# Fitting a helical minibinder to the strands of a DUF190 protein

A surface built from β-strands offers a binder few deep pockets, and this one mixes greasy side chains with charged ones. A partner has to cover the hydrophobic patches while leaving nearby glutamates and lysines either paired or in water. The target was a DUF190 domain-containing protein from Rhodocytophaga, possibly a single domain of it, and the binder was a 72-residue minibinder.

Target sequence: MESNSLLFGNIESGLSLIELFTIVKQRFERTQIRESTHYASGKYIRTDFGHEGYMTFEKINPKEYLIKAEAELPGDLLQLAAMLDKLFKQNEIKLIFEVYDRHNNLYASDKLKR

Starting binder: MKPFSLLRIGILKYIKAKKKGEGSADIVKDVVQRLSEKQKEEFLKELLEEAKEAGISEEDVREVWEEFLKEN

Co-folded model of the target and the binder:
């Protein structure tokens, strides 16, 4: 079974997990806070989109979150990135990201676009 | 630009945060495990070079790297 396409991103924000959840939930109905023993805080944000796409947000320090998203097609992840960029801009949050195809080739980034 | 530059940055930030008793690495670990063995070797080489420039010891990098290679 081949890997999905991948988005890896970073946002600079001091927002709490609940505050970020509230923002993401505005545009992505299937957004949840989930409990995990693997995450240092014990919680993370998960959003499902499309048929089998998902993204997760992990607070890695007081001022930053990482984003991982997977979907079959890298174009879908680029569209996701555009939606996130617009949402986060409206909330004064800077997004940087890289999108990779299923073979881990760079497809697009916030600095390089297809 | 070399592939996975944000991942390398994320790892270095995690190492610094871990020294303060903070930080989480679950997403980073997941993405590292996606890499092939060849990609992991190339990635680690670049990570060590960037760590040196950031004042992060090779020992700290290798400790975290071994942790990331373990199965989730």
């Amino acid at each position: 079974m081949e890997s999905n396409s991948l988005l890896f991103g970073n946002i600079e924000s001091g927002l709490s997990l609940i505050e970020l959840f509230t923002i993401v939930k505005q545009r992505f109905e299937r957004t949840q806070i989930r409990e995990s023993t693997h995450y240092a805080s014990g919680k993370y944000i998960r959003t499902d989109f499309g048929h089998e796409g998902y993204m997760t947000f992990e607070k890695i320090n007081p001022k930053e979150y990482l984003i991982k998203a997977e979907a079959e097609l890298p174009g879908d992840l680029l569209q996701l990135a555009a939606m996130l960029d617009k949402l986060f801009k409206q909330n004064e949050i800077k997004l940087i990201f890289e999108v990779y195809d299923r073979h881990n080739n760079l497809y697009a980034s916030d600095k390089l676009k297809r | 630009m070399k592939p996975f530059s944000l991942l390398r940055i994320g790892i270095l930030k995690y190492i610094k945060a871990k020294k303060k008793g903070e930080g989480s690495a679950d997403i980073v670990k997941d993405v590292v495990q996606r890499l092939s063995e060849k990609q992991k070797e190339e990635f680690l080489k670049e990570l060590l070079e960037e760590a040196k420039e950031a004042g992060i010891s090779e020992e700290d990098v290798r400790e975290v790297w071994e942790e990331f290679l373990k199965e989730n």

Every structure and every effect on binding here was a computer prediction, not a measurement.

At the start, binder L6 and L7 on helix 1 and I27 and V31 on helix 2 surrounded target F8. On one flank, binder F4, R34 and Q39 met the target stretch from Y100 to N104. On the other, binder residues 24 to 27 hydrogen-bonded to target E58. Each round mutated the best design so far, called the reference, and mutations were carried forward only if the variant outranked it.

## The central patch and the target's Y100–N104 flank

Round 1 set F4H+I27W against the reference, and predicted binding favored the reference by a wide margin. Binder F4 had rested on target Y100 and N104, and binder I27 among target F8, E58, L66, I67 and K68. The variant could not be placed reliably. Tryptophan may have been too bulky, but either mutation could have been responsible.

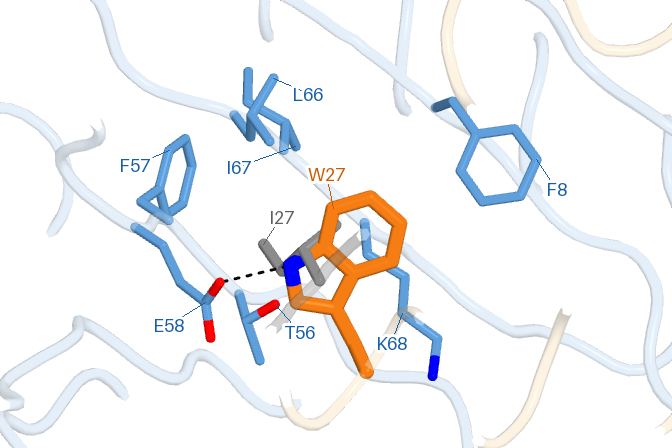
I27W beside target F8, E58, L66 and K68, with the old side chain gray, the new one orange and target residues blue. In every panel, a dashed line is a polar contact in that particular model; the text goes by what most predictions agree on, which may be fewer bonds.

In round 2, L35S ranked far below the reference for predicted binding. Binder L35, in the loop after helix 2, had only grazed target N104, yet the serine variant had no dependable binding position. So slight a contact explains little, and the leucine may instead have supported the binder's own fold.

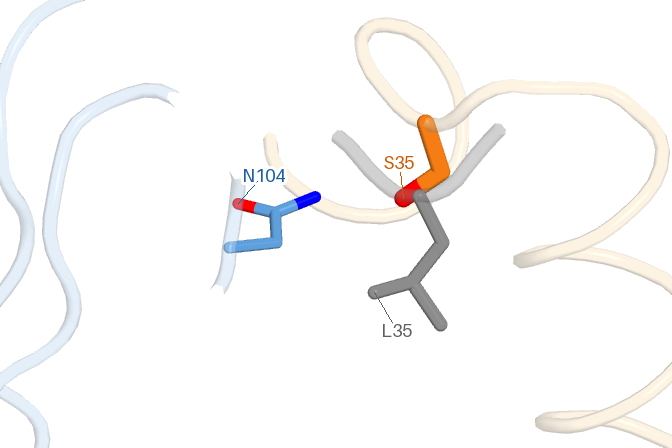
L35S near target N104.

With F4V in round 3, predicted affinity fell. Valine in this binder loop lost the packing on target Y100 and N104 and the backbone hydrogen bond to Y100, and merely brushed target E98. Binder S5 and A25 also lost hydrogen bonds, to target E98 and E58 respectively. New contacts, including binder V28 on target F8, apparently did not compensate.

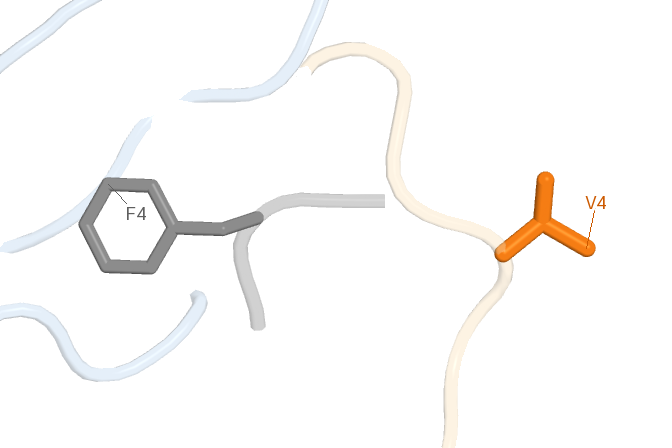
F4V with the old binder laid onto the new pose and no target residue close enough to draw.

Modelled binding rose with M1S+Q39E in round 4, and this variant became the reference. Binder S1 gave up methionine's faint contacts with the target. On helix 3, binder E39 kept the hydrogen bond to target N104 and also packed against it, while binder I27 reached target F57. A carboxylate is a good acceptor for an asparagine amide, which may have helped, though neither mutation was tested alone.

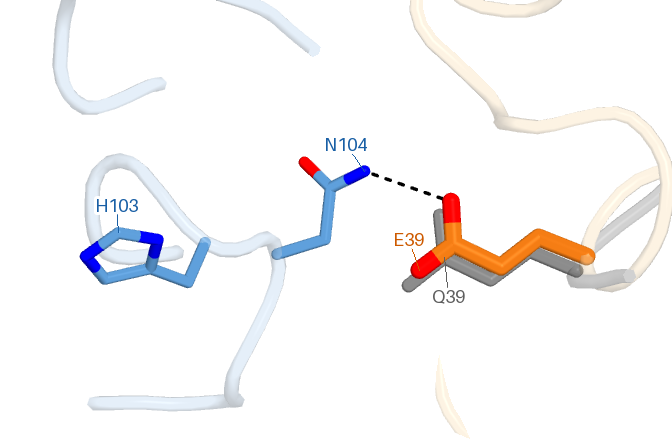
Q39E beside target H103 and N104.

Round 5 compared F4Y with the reference, which held a large advantage in predicted binding. Tyrosine kept phenylalanine's contacts with target Y100 and N104 and even added a hydrogen bond to N104, so the contacts did not explain the loss. An extra hydrogen bond need not be a net gain, because both partners must give up water to form it.

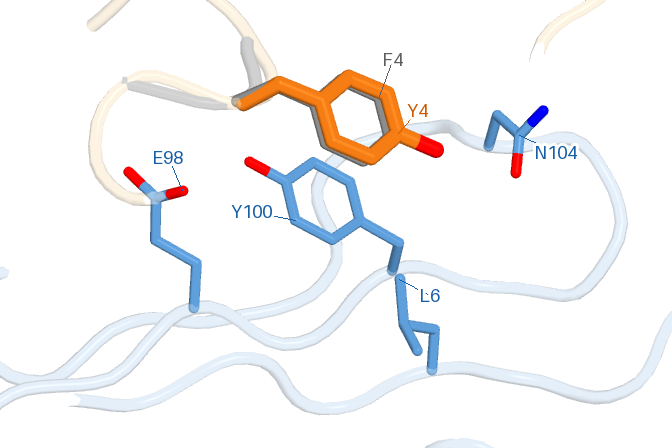
F4Y among target L6, E98, Y100 and N104.

Benchmarked against the reference, L35A in round 6 ranked far lower for computed binding. The binder leucine's glancing contact with target N104 again gave way to an uncertain placement. Polar serine and nonpolar alanine had now fared alike, suggesting that what mattered was leucine's bulk.

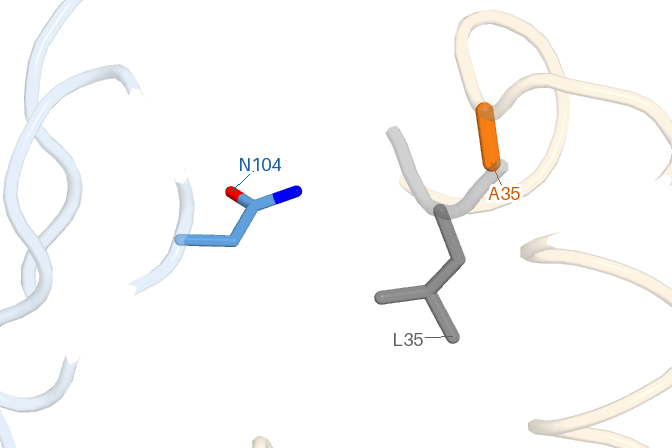
L35A near target N104.

## The helices around target F8

With L7F in round 7, expected affinity dropped sharply. The new ring on helix 1 still lay against target F8, and binder D26 gained contact with target H38. However, binder I27 lost target F57, and binder V31 lost target K68. The larger side chain may have nudged helix 2 out of position.

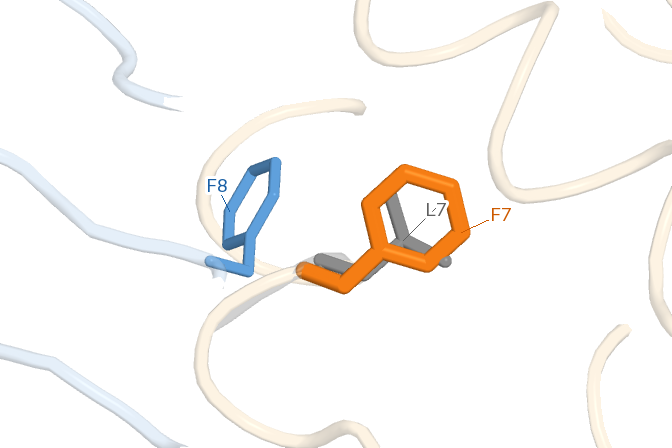
L7F against target F8.

Predicted binding improved with V28L in round 8, and the mutation was carried forward. Valine on helix 2 had only skimmed target E58 and L66, whereas leucine settled against F8 and L66. One more carbon plausibly gave it the reach to cover this hydrophobic surface, and leucine also suits a helix better than β-branched valine does.

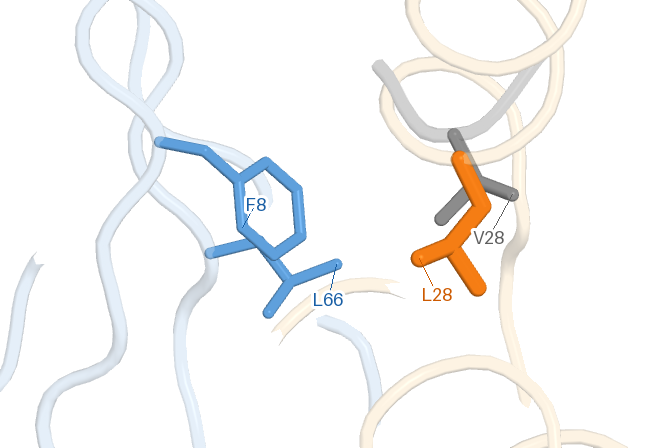
V28L beside target F8 and L66.

Round 9 matched L6I+K29R against the reference, and the binding prediction strongly favored the reference. Binder I6 still touched target F8, I96, F97 and E98 and added G9, but lacked leucine's backbone hydrogen bond to E98. Binder L28 also came off target F8. On helix 2, R29 brushed target H38, where lysine had made no lasting contact. Branching near the backbone at position 6 may have disturbed the packing, although this round could not separate the mutations.

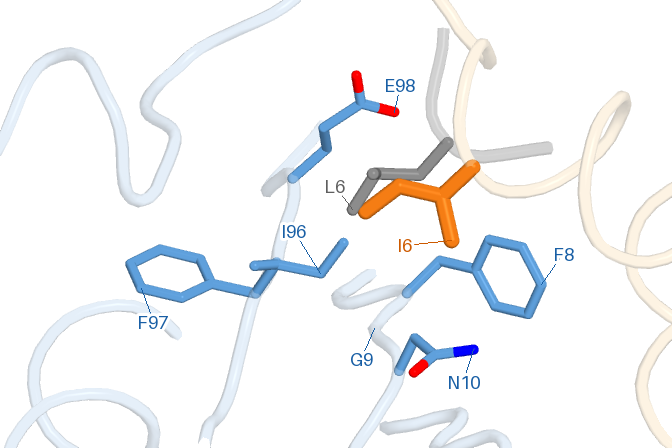
L6I among target F8, G9, I96, F97 and E98.

## The start of helix 2, facing target Y39 and E58

In round 10, A25G ranked above the reference for predicted binding and replaced it. Alanine in this binder loop had made a backbone hydrogen bond to target E58, while glycine only grazed Y39 and E58. The gains lay elsewhere: binder Y14 met target I60, binder E67 hydrogen-bonded to target Y39, and binder S24 traded its hydrogen bond to E58 for packing on Y39. Glycine permits backbone angles that other residues resist, and may have let the binder resettle.

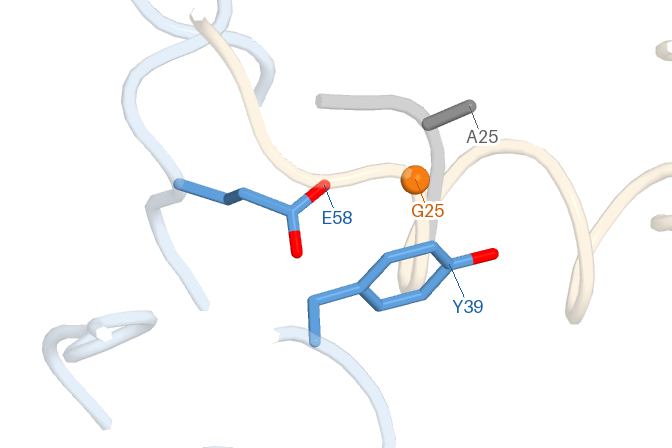
A25G near target Y39 and E58.

With L7Q+D26P in round 11, modelled affinity fell steeply. Binder Q7 still touched target F8, but brought a polar amide to a greasy patch. Binder P26 stayed against target H38 and Y39 and removed a charge repulsion with E58, yet lost aspartate's hydrogen bond to target S36 and the backbone bond to E58. Proline has no backbone NH to donate. Either mutation could have been costly.

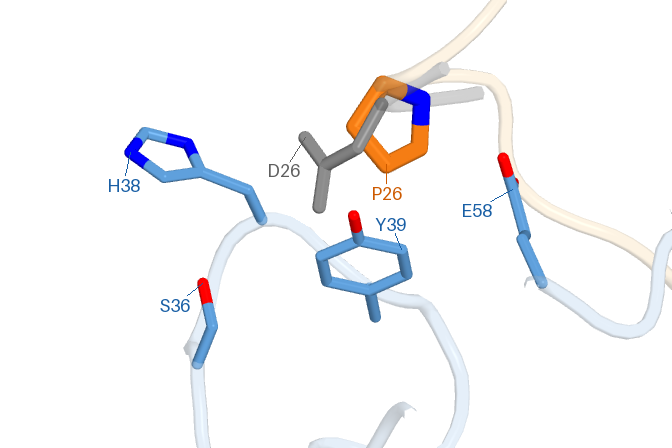
D26P among target S36, H38, Y39 and E58.

Computed binding stayed about level with K29R in round 12, so the reference kept its lysine. That residue had barely reached target Y39, whereas arginine packed on and hydrogen-bonded to target H38. Lost packing of binder I27 on target T56 and binder R34 on target N104 may have offset the gain. The tie pointed to L6I as the likelier problem in round 9, although the reference had since changed.

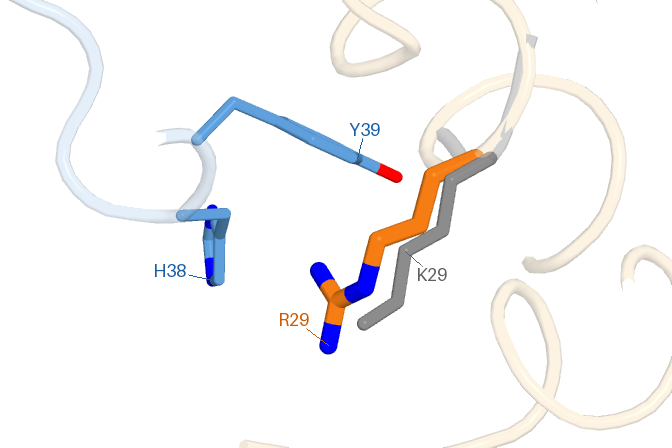
K29R beside target H38 and Y39.

## From target N104 across to F8

Round 13 weighed F4L against the reference, with a large predicted advantage to the reference. Leucine preserved the packing and backbone hydrogen bond with target Y100, but neither it nor binder E39 packed on target N104. Valine, tyrosine and leucine had each fallen short, suggesting a preference for phenylalanine's particular shape, a flat ring without a hydroxyl.

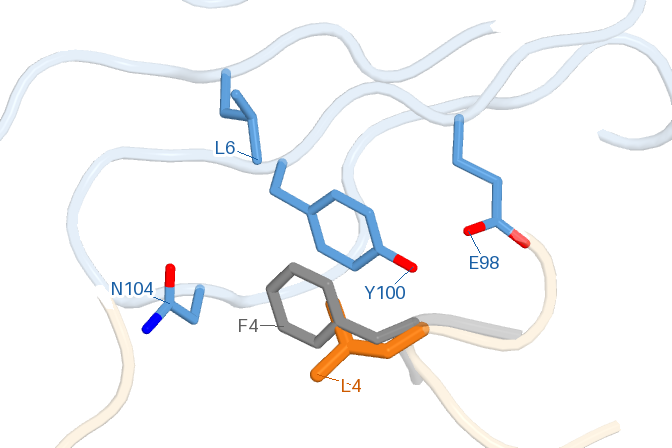
F4L among target L6, E98, Y100 and N104.

Compared with the reference, R34Y+E67L in round 14 ranked far lower for predicted binding. Binder R34 on helix 2 had hydrogen-bonded to the backbone of target N4 and D101. Tyrosine lost those links, though it packed on target F8 and bonded to K68 and E70. On helix 4, binder L67 still touched target Y39 but lost the hydrogen bond. Both mutations removed polar links that may have steadied the flanks, so neither could be singled out.

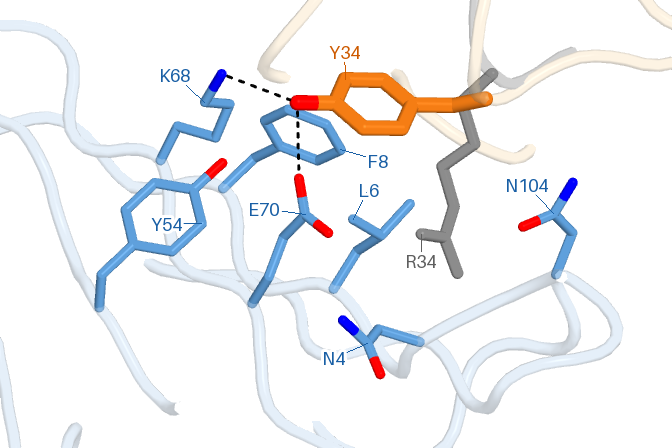
R34Y among target N4, L6, F8, K68, E70 and N104.

With L6F in round 15, predicted affinity declined greatly. Binder F6 touched the same target residues as leucine had, namely F8, I96, F97 and E98, so the contacts offered no explanation. Taken with the isoleucine variant, the result suggested that this helix 1 position needed leucine's shape as well as its hydrophobicity.

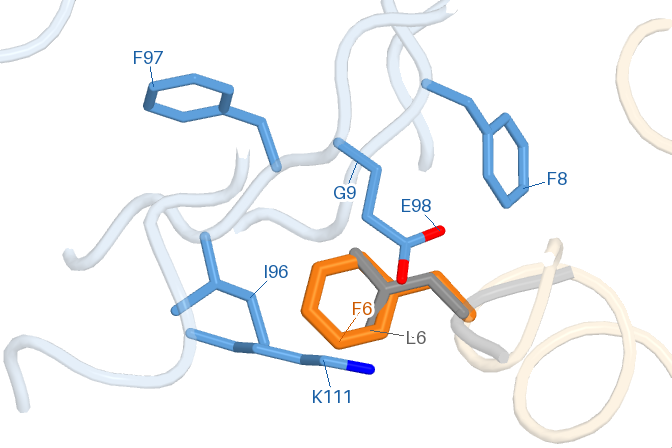
L6F among target F8, I96, F97 and E98.

## The binder's loops and the seat of helix 2

Expected binding dropped heavily with G23R in round 16. Glycine, in the loop before helix 2, had lightly touched target K59 and I60, while arginine only brushed A40. Binder S24 and G25 gained hydrogen bonds to target E58, but binder Y14, E22 and S24 lost their packing on target I60, P62 and Y39 respectively. This resembled a reversal of round 10, perhaps because the loop's shape depended on glycine here too.

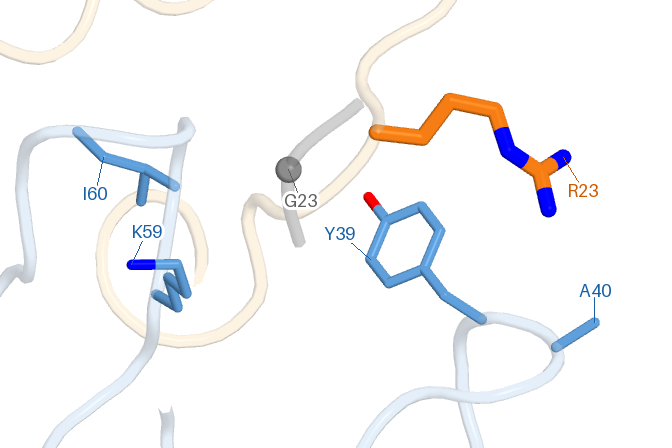
G23R near target Y39, A40, K59 and I60.

Round 17 set K13Y+I27F against the reference, which came out far ahead in modelled binding. On helix 1, binder Y13 remained against target E64 but could not form lysine's salt bridge. Binder F27 lay on target Y44, T56 and E58, having left F8, F57, L66, I67 and K68 and lost the backbone bond to E58. The ring seemed not to fit isoleucine's seat, but the missing charge pair could also have mattered.

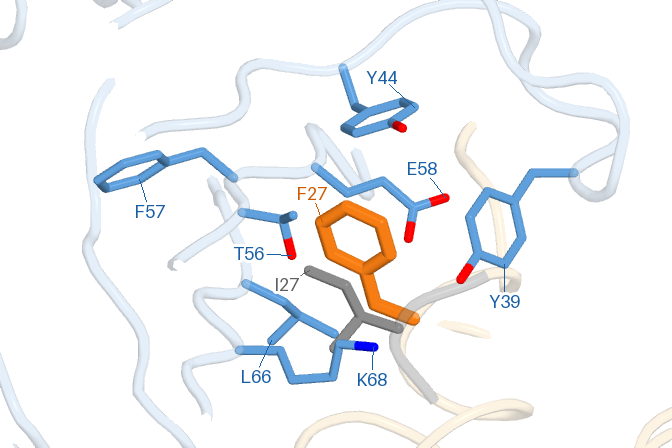
I27F among target Y44, T56, F57, E58, L66 and K68.

In round 18, P3I+E67K ranked below the reference for predicted binding. In the binder's opening loop, I3 packed against target Y100, which proline had scarcely touched. Binder K67 lost glutamate's hydrogen bond and packing with target Y39, and binder S24 left that tyrosine too. The losses there may have outweighed the new contact, though the mutations were not tested separately.

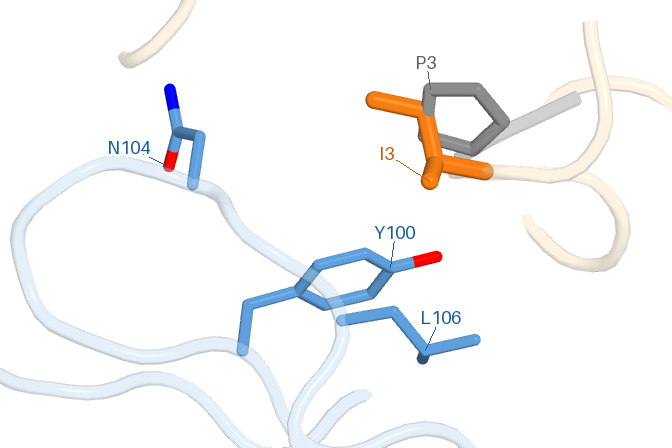
P3I near target Y100, N104 and L106.

## The whole interface

The best design was the reference established in round 10, carrying M1S+A25G+V28L+Q39E. It ranked far above the start for predicted binding, and its interface was modelled with confidence.

Final binder: SKPFSLLRIGILKYIKAKKKGEGSGDILKDVVQRLSEKEKEEFLKELLEEAKEAGISEEDVREVWEEFLKEN

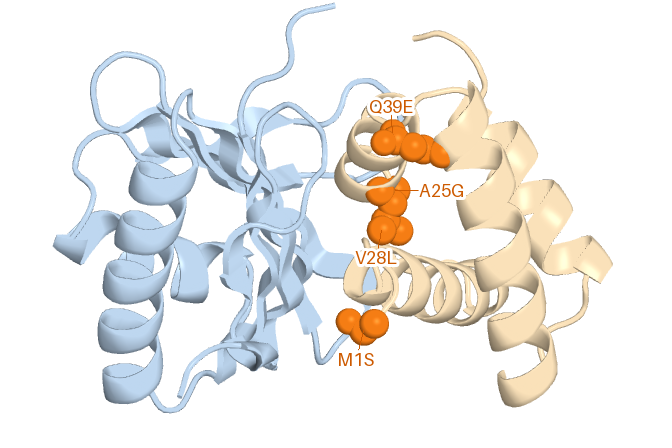
The final complex, with the target pale blue, the binder pale orange and side chains that differ from the start as orange spheres.

At the center, the predictions favored medium-sized aliphatic side chains around target F8: leucine at binder positions 6, 7 and 28, isoleucine at 27, and the untested valine at 31. Lengthening a side chain that fell short helped at 28, whereas phenylalanine at 6 or 7 was strongly disfavored. Aromatic rings at 27 also fared badly, though only paired mutations tested them.

On the target's Y100–N104 flank, the predictions favored phenylalanine at binder position 4 and leucine at 35, with R34 and E39 supplying hydrogen bonds in the best design. On the other flank they favored glycine at binder positions 23 and 25. That design also offered backbone NH groups at 26 and 27 to target E58, paired binder K13 with target E64 and binder D30 with target K68, and bonded binder E67 to target Y39, although the separate worth of these polar links was not established.

The predictions argued against enlarging the central leucines, shrinking binder L35, or replacing binder F4 or G23. Overall, they favored a close aliphatic fit over target F8, a glycine-rich turn into helix 2, and polar partners kept in place around the rim.